# Binder recognition of a MarR family regulator

The target is a MarR family winged helix-turn-helix transcriptional regulator from Apilactobacillus kunkeei.

Target sequence: MHPTNLQNNLISMQISVIDFLTLFKDQEMFQKDIEHEFNIRRSTASTLLKRMEDKGLIRRAESNKDARQKQVILTDLAVQYEDDIQKFKVETQQQIHSFLSDEEYASLESSLDKIIKHMGD

Starting minibinder: MMSKKEQSERAAKDGFTAMYVAMKAKEAGDEETEKIASKLAFDMFAFAGPPFAPKMLKAMLKSDDPTIKKLAEFAKDFLDNPEDLVLEDLEEDQ

Computed backbone of the complex, before any changes:
């Protein structure tokens, strides 16, 4: 496996978990936070996280907040993917845009922005 | 530099834009584009997280804009059953 090719090394869910945990690295995160974030059952989250652990992307650690649960922590290997993940987000955005004319894209973007603005008010 | 809220909003818009592409592709009988766009939507909704995409979908379902409402109806089945997509993704890990 080539370590610099994000999609050859990681499935989409593993990429998303790394992105999610990167945003919350200042607090303890647990498997239940993954279950909630991705709206998946405990068994599915357990399988996902076990495979990430087997790949060396996460580790478990004792919690200072809740002795009944272990933290899910990104390893240095996973952190090395952070720049590639941000590039992947931009490239995905560009690919989505490429399916639409600039006029169609702008019209849809405007309509979705109105929905978001209404939600925040 | 973007806040979590701003990142979630951007990702959710991109996810719904990809669902729009998938919807148009399905109407045109373009199965390959529908599959690609659905995968792109999955990736962006995963980045957005649960607070924004489902909340945004709820607002879209109430829209007077027929294009937005149609898009919301199309995306509803996709967003209601994320676990099936996660399980399919896990199968590809081998």
């Amino acid at each position: 496996m080539h370590p610099t090719n994000l999609q050859n090394n990681l499935i989409s869910m593993q990429i998303s978990v790394i992105d999610f945990l990167t945003l919350f690295k200042d607090q303890e995160m647990f498997q239940k936070d993954i279950e909630h974030e991705f709206n998946i059952r405990r068994s599915t989250a357990s399988t996902l996280l076990k495979r990430m652990e087997d790949k060396g992307l996460i580790r478990r650690a004792e919690s200072n907040k809740d002795a009944r649960q272990k933290q899910v922590i990104l390893t240095d290997l996973a952190v090395q993917y952070e720049d590639d993940i941000q590039k992947f987000k931009v490239e995905t955005q560009q690919q989505i845009h490429s399916f639409l004319s600039d006029e169609e894209y702008a019209s849809l973007e405007s309509s979705l922005d109105k929905i978001i603005k209404h939600m925040g008010d | 530099m973007m806040s979590k809220k701003e990142q979630s909003e951007r990702a959710a818009k991109d996810g719904f834009t990809a669902m729009y592409v998938a919807m148009k592709a399905k109407e045109a009988g373009d199965e390959e584009t529908e599959k690609i766009a659905s995968k792109l939507a999955f990736d962006m909704f995963a980045f957005a997280g649960p607070p924004f995409a489902p909340k945004m979908l709820k607002a879209m379902l109430k829209s007077d804009d027929p294009t937005i409402k149609k898009l919301a109806e199309f995306a509803k089945d996709f967003l209601d059953n994320p676990e099936d997509l996660v399980l399919e993704d896990l199968e590809e890990d081998q």

All structures and binding outcomes here are computed predictions; none comes from an assay.

## 1. V21T/E83V

The starting design is the first template. In its first helix, V21 rests against the target's F99 and L100. In its fourth, E83 lies along the target's I40, R41 and T44, with a salt bridge to R41 and a hydrogen bond to T44.

The V21T/E83V change seems to hurt predicted binding. T21 keeps only F99, and V83 makes no lasting contact. Losing the carboxylate is a likely cause, though the more polar threonine may also suit its hydrophobic patch poorly.

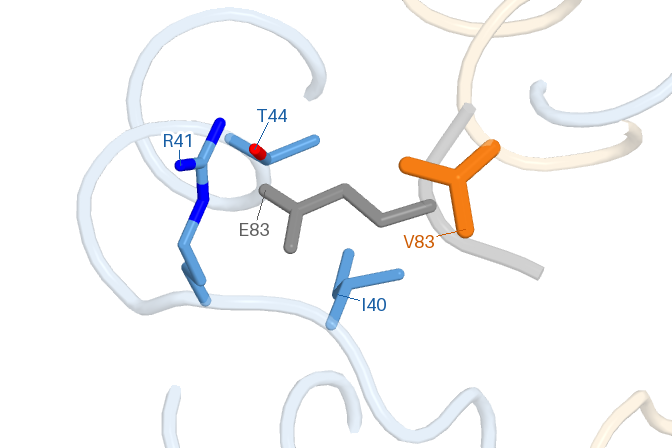
E83V beside the target's I40, R41 and T44, with the old side chain gray, the new one orange and target residues blue. Throughout, dashed lines are the polar contacts of just the one model drawn; the discussion ignores those that don't recur across predictions.

## 2. K4G/L90A

The binder's K4, in helix 1, touches the target's L23. Its L90, in helix 4, nestles among the target's I11, T47, L48 and R51.

With K4G/L90A, the result is predicted to be a looser binder than the template. G4 only grazes L23, and A90 retains just a backbone hydrogen bond to R51. Both swaps remove nonpolar surface, which probably costs packing.

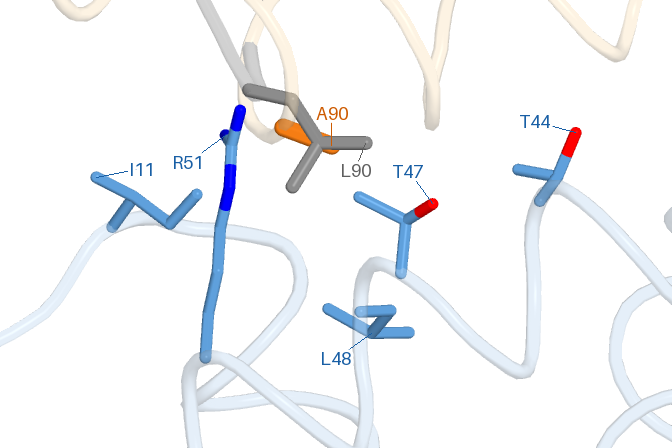
L90A with the target's I11, T44, T47, L48 and R51.

## 3. F42Y/L90H

F42, in the binder's second helix, lies against the target's S12 and M13, while L90 occupies the largely nonpolar site by the target's I11 and L48.

Set against the template, the F42Y/L90H variant is expected to bind more weakly. Neither new ring holds a steady contact, and the binder's D89 loses its hold on the target's S12. Polar groups may be unwelcome at either site.

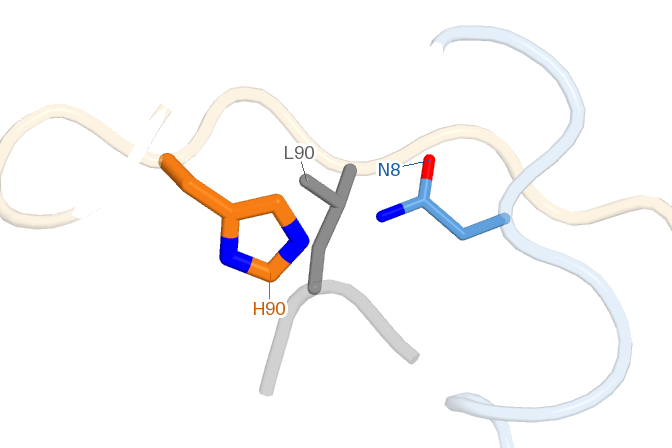
L90H near the target's N8, with the old binder laid onto the new pose.

## 4. T17F/F42L

The binder's T17, in helix 1, fits against the target's I96, Y105 and L108. F42 again starts on the target's S12 and M13.

I'd call T17F/F42L a loser for predicted binding. F17 leaves I96 and reaches E109 and L112, while its binder neighbor F16 loses L112. L42 keeps only M13. The new ring may crowd the helix, but the smaller residue at 42 could also be responsible.

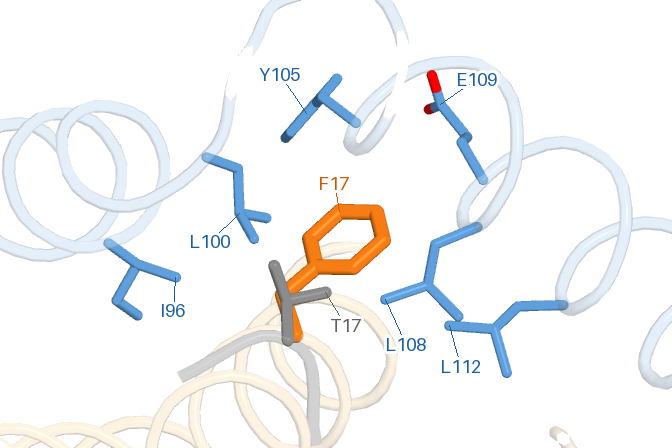
T17F among the target's I96, Y105, L108, E109 and L112.

## 5. Y20F/F42L

Y20, in the binder's first helix, covers the target's L100 and L108 and hydrogen bonds to E104. F42 contributes its contacts with the target's S12 and M13.

The binder bearing Y20F/F42L is modelled to engage the target less tightly than the template does. F20 keeps both leucines but has no hydroxyl for E104, and L42 again loses S12. Either loss could matter; every swap so far at 42 accompanies a decline, though never alone.

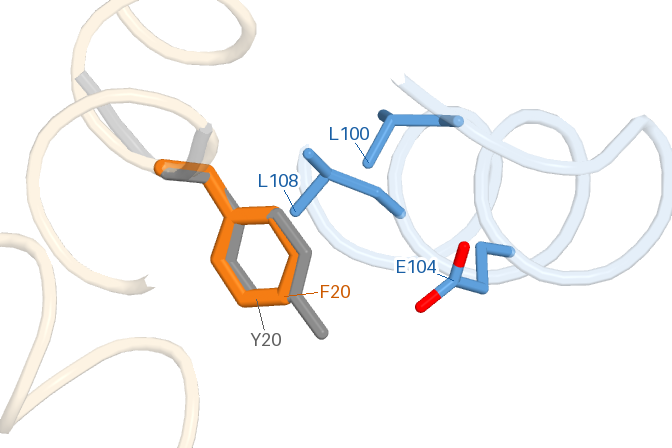
Y20F with the target's L100, E104 and L108.

## 6. P82L/D89E

Both positions lie in the binder's fourth helix. P82 brushes the target's F38 and N39. D89 sits against the target's I11, S12 and M13, hydrogen bonding to the backbone of the last two.

The P82L/D89E change seems to help in the prediction, and this variant becomes the template. E89 keeps both backbone bonds and adds one to the S12 side chain, while L82 finds no steady partner. The longer acid probably reaches these donors better, although replacing proline may also benefit the helix.

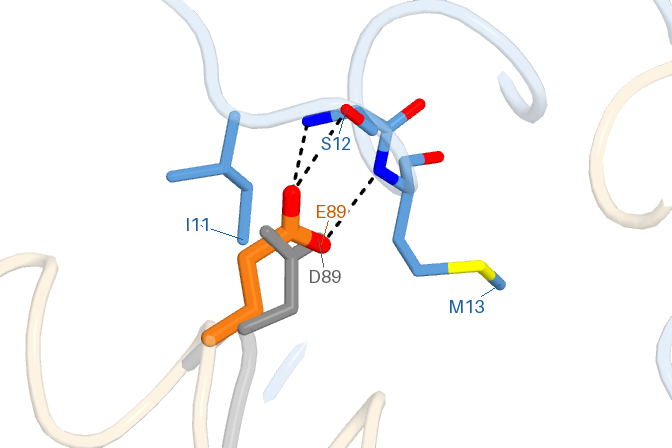
D89E with the target's I11, S12 and M13.

## 7. E9K/R10L

In the binder's first helix, E9 touches the target's I116 and R10 forms a salt bridge with the target's E109.

E9K/R10L yields a binder predicted to be about as tight as the template, which stays in place. K9 still touches I116, presumably because either residue can pack through its aliphatic stem. L10 loses contact, suggesting that its predecessor's salt bridge is dispensable.

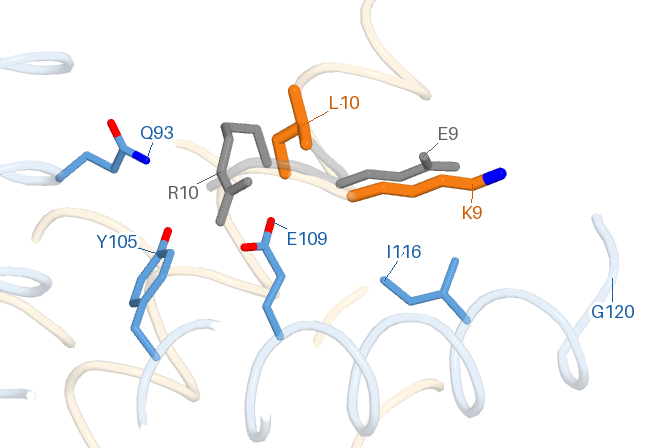
E9K and R10L near the target's Y105, E109 and I116.

## 8. K24E/V86F

The template's K24, in helix 1, pairs with the target's E104. Its V86, in helix 4, touches the target's M13.

So, K24E/V86F versus the template: their predicted binding is about the same, and neither swap is kept. E24 puts like charges close together. F86 adds the target's I40, but the binder's F42 loses M13. These effects may cancel, or each may be small.

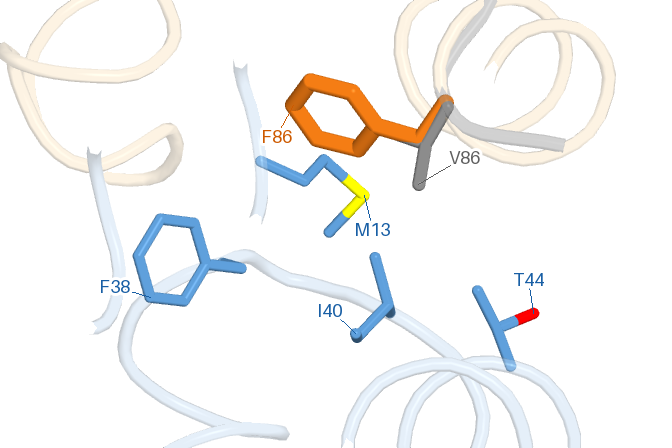
V86F with the target's M13, F38, I40 and T44.

## 9. M44L/E89R

The binder's M44, in helix 2, rests on the target's T92. E89 hydrogen bonds to the target's S12 and M13.

On the prediction, I'd count M44L/E89R a loss. L44 keeps T92 and gains I96, but R89 retains only its packing on the target's I11. Arginine cannot accept hydrogen bonds from backbone amides as a carboxylate can, making it the likelier cause.

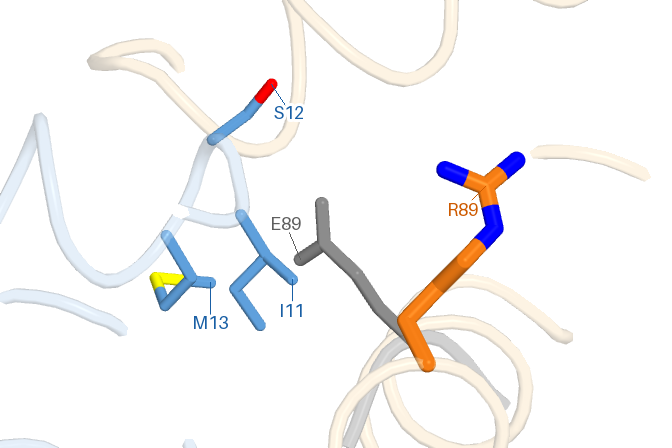
E89R with the target's I11, S12 and M13.

## 10. R10L/K13R

The binder's R10 pairs with the target's E109. K13, one turn along, bridges the target's E109 and D113 and lies across L112 and I116.

The binder bearing R10L/K13R is expected to hold the target about as tightly as the template, which is retained. R13 loses I116 but preserves both salt bridges, so either basic residue appears to serve. Leucine at 10 again makes no steady contact, at no evident cost.

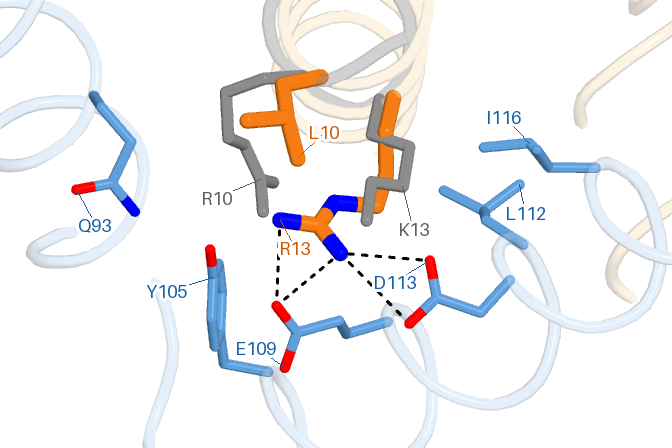
K13R and R10L with the target's E109, L112, D113 and I116.

## 11. T17V/K24W

The template's T17 meets the target's I96, Y105 and L108, and K24 pairs with the target's E104.

The T17V/K24W change seems to do little to predicted binding and is not adopted. Valine, nearly threonine's shape, keeps the same partners; alongside step 4, this suggests that size matters more than the hydroxyl. W24 makes no lasting contact, another sign that the salt bridge there is optional.

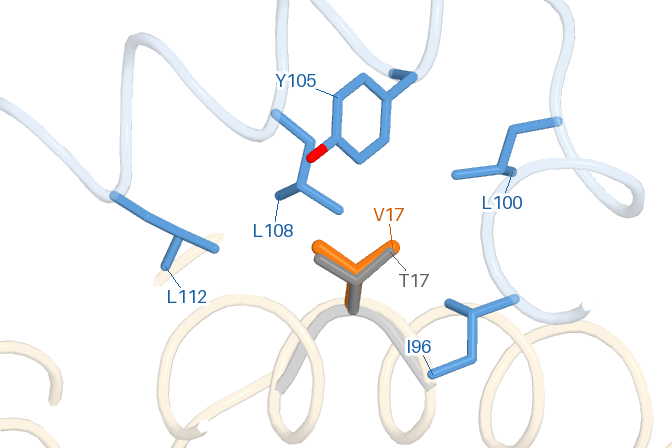
T17V among the target's I96, Y105 and L108.

## 12. F47M/L90Y

The binder's F47, in helix 2, sits among the target's I15, S16, D19, I85, F88 and K89. L90 packs against the target's I11, T47 and L48.

With F47M/L90Y, the binder is predicted to be far looser than the template. M47 keeps most partners but loses I85. Y90 touches T47 and R51, giving up I11, L48 and the backbone hydrogen bond. Flexible methionine may fill its site less well than a ring, and tyrosine, like alanine and histidine, fails to reproduce leucine's packing. Their shares of the drop cannot be separated.

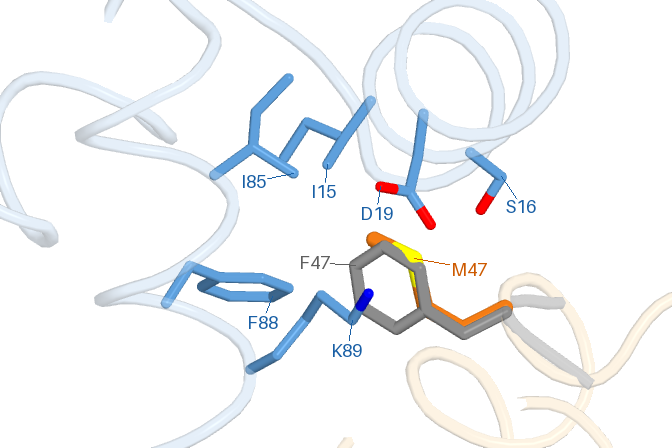
F47M among the target's I15, S16, D19, I85, F88 and K89.

## 13. R10A/E83D

The binder's R10 pairs with the target's E109. E83 contacts the target's I40, R41 and T44, bonding to both the side chain and backbone of R41.

Compared with the template, R10A/E83D is computed to bind more weakly. A10 loses contact and the binder's D14 loses its hydrogen bond to the target's Q93, yet step 7 tolerates similar losses. That casts suspicion on the shorter D83, but it keeps all of glutamate's interactions, so the contacts do not explain the result.

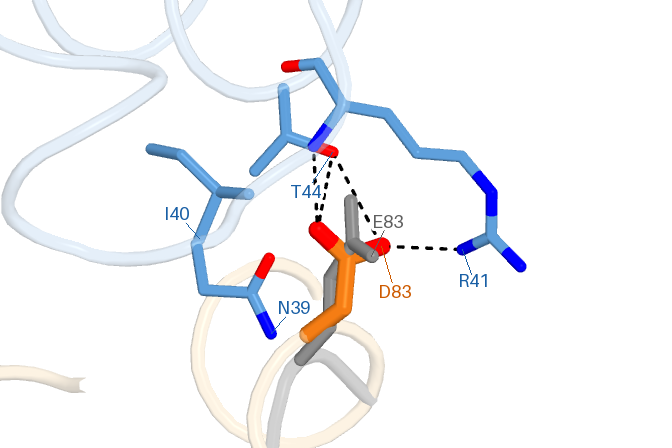
E83D with the target's N39, I40, R41 and T44.

## 14. K13Y/E89N

The template's K13 bridges the target's E109 and D113, while E89 hydrogen bonds to the target's S12 and M13.

I'd call K13Y/E89N a setback for predicted binding. Y13 preserves the packing but forms neither salt bridge, and N89 keeps only the hydrogen bond to the M13 backbone. Each swap removes a well-placed charge, and either could account for the decline.

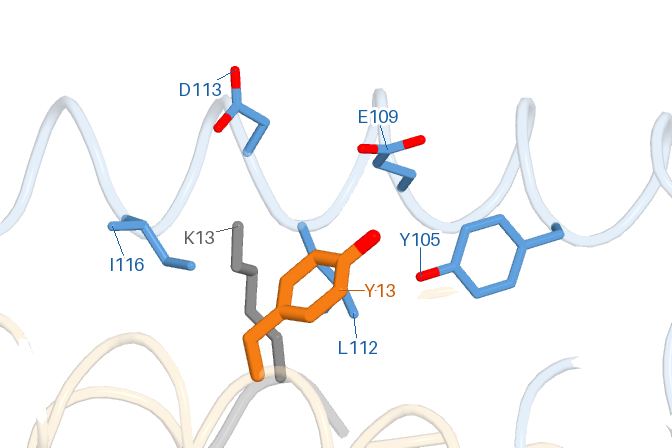
K13Y with the target's E109, L112, D113 and I116.

## 15. D14Q/L71K

The binder's D14, in helix 1, hydrogen bonds to the target's Q93. L71, in helix 4, only skims the target's L108.

The binder bearing D14Q/L71K engages the target about as tightly as the template in the model, so the template stands. Q14 touches Q93 without the hydrogen bond, and K71 settles against L108. Both positions appear tolerant of these swaps.

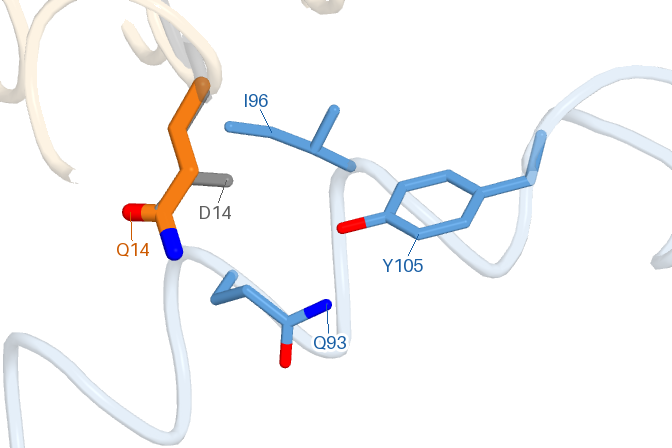
D14Q with the target's Q93, I96 and Y105.

## 16. P50E/L82F

P50, in a binder loop, lies against the target's F38 and N39. L82 has no steady target partner.

The P50E/L82F change seems to help predicted binding, and both swaps are kept. E50 retains proline's partners and adds the target's E37, including a backbone-to-backbone hydrogen bond. F82 reaches the target's M13. Removing proline frees a backbone amide and loosens the loop's geometry, which may permit that bond, while the ring adds nonpolar contact. Neither swap is tested alone.

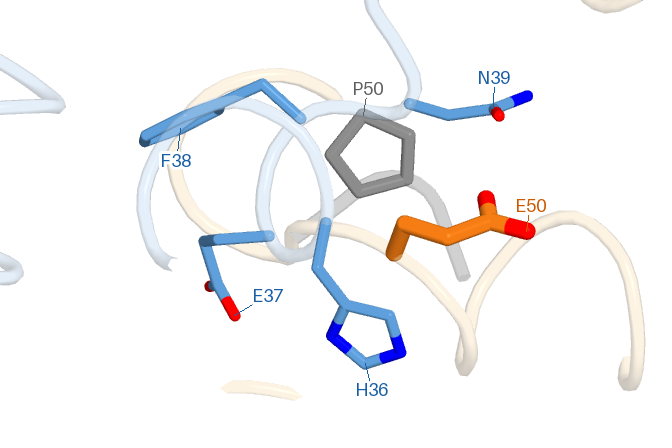
P50E with the target's H36, E37, F38 and N39.

## What the target favors

The best design carries P50E/P82F/D89E and is predicted to bind far better than the start, with a confidently modelled interface.

Final sequence: MMSKKEQSERAAKDGFTAMYVAMKAKEAGDEETEKIASKLAFDMFAFAGEPFAPKMLKAMLKSDDPTIKKLAEFAKDFLDNFEDLVLEELEEDQ

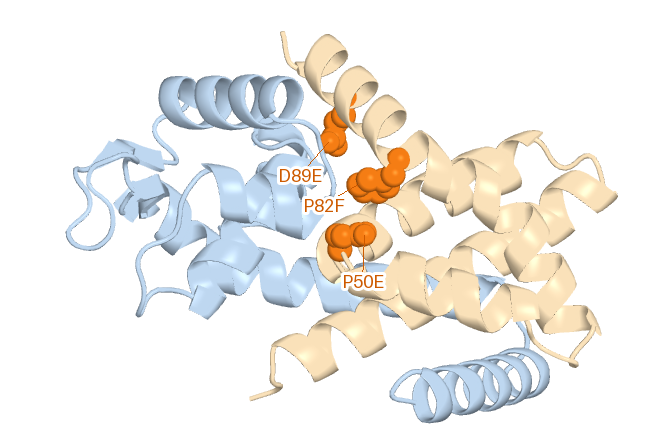
The final complex, with the target pale blue, the binder pale orange and side chains that differ from the start as orange spheres.

The predictions favor nonpolar packing secured by a few well-placed polar groups, though paired swaps make each assignment an inference. Along the target's C-terminal region, they favor a basic residue at binder position 13 for E109 and D113, a small branched residue at 17 against I96, and Y20 and V21 over L100. The binder's L40, M56, M60 and I68 add hydrophobic contact here but remain untested.

Elsewhere, they favor phenylalanine at binder position 47 beside the target's I15 and F88, phenylalanines at 42 and 82 against M13, and leucine at 90 against I11 and L48. Glutamates suit binder position 83, facing R41 and T44; position 89, facing S12 and M13; and position 50, where the hydrogen bond comes from the backbone.

Binder positions 9, 10, 14, 24, 71 and 86 appear more forgiving. The predictions argue against removing the charge at 13, 83 or 89, putting a bulky ring at 17, and exchanging the fitted hydrophobic residues at 42, 47 and 90 for smaller, more flexible or more polar ones.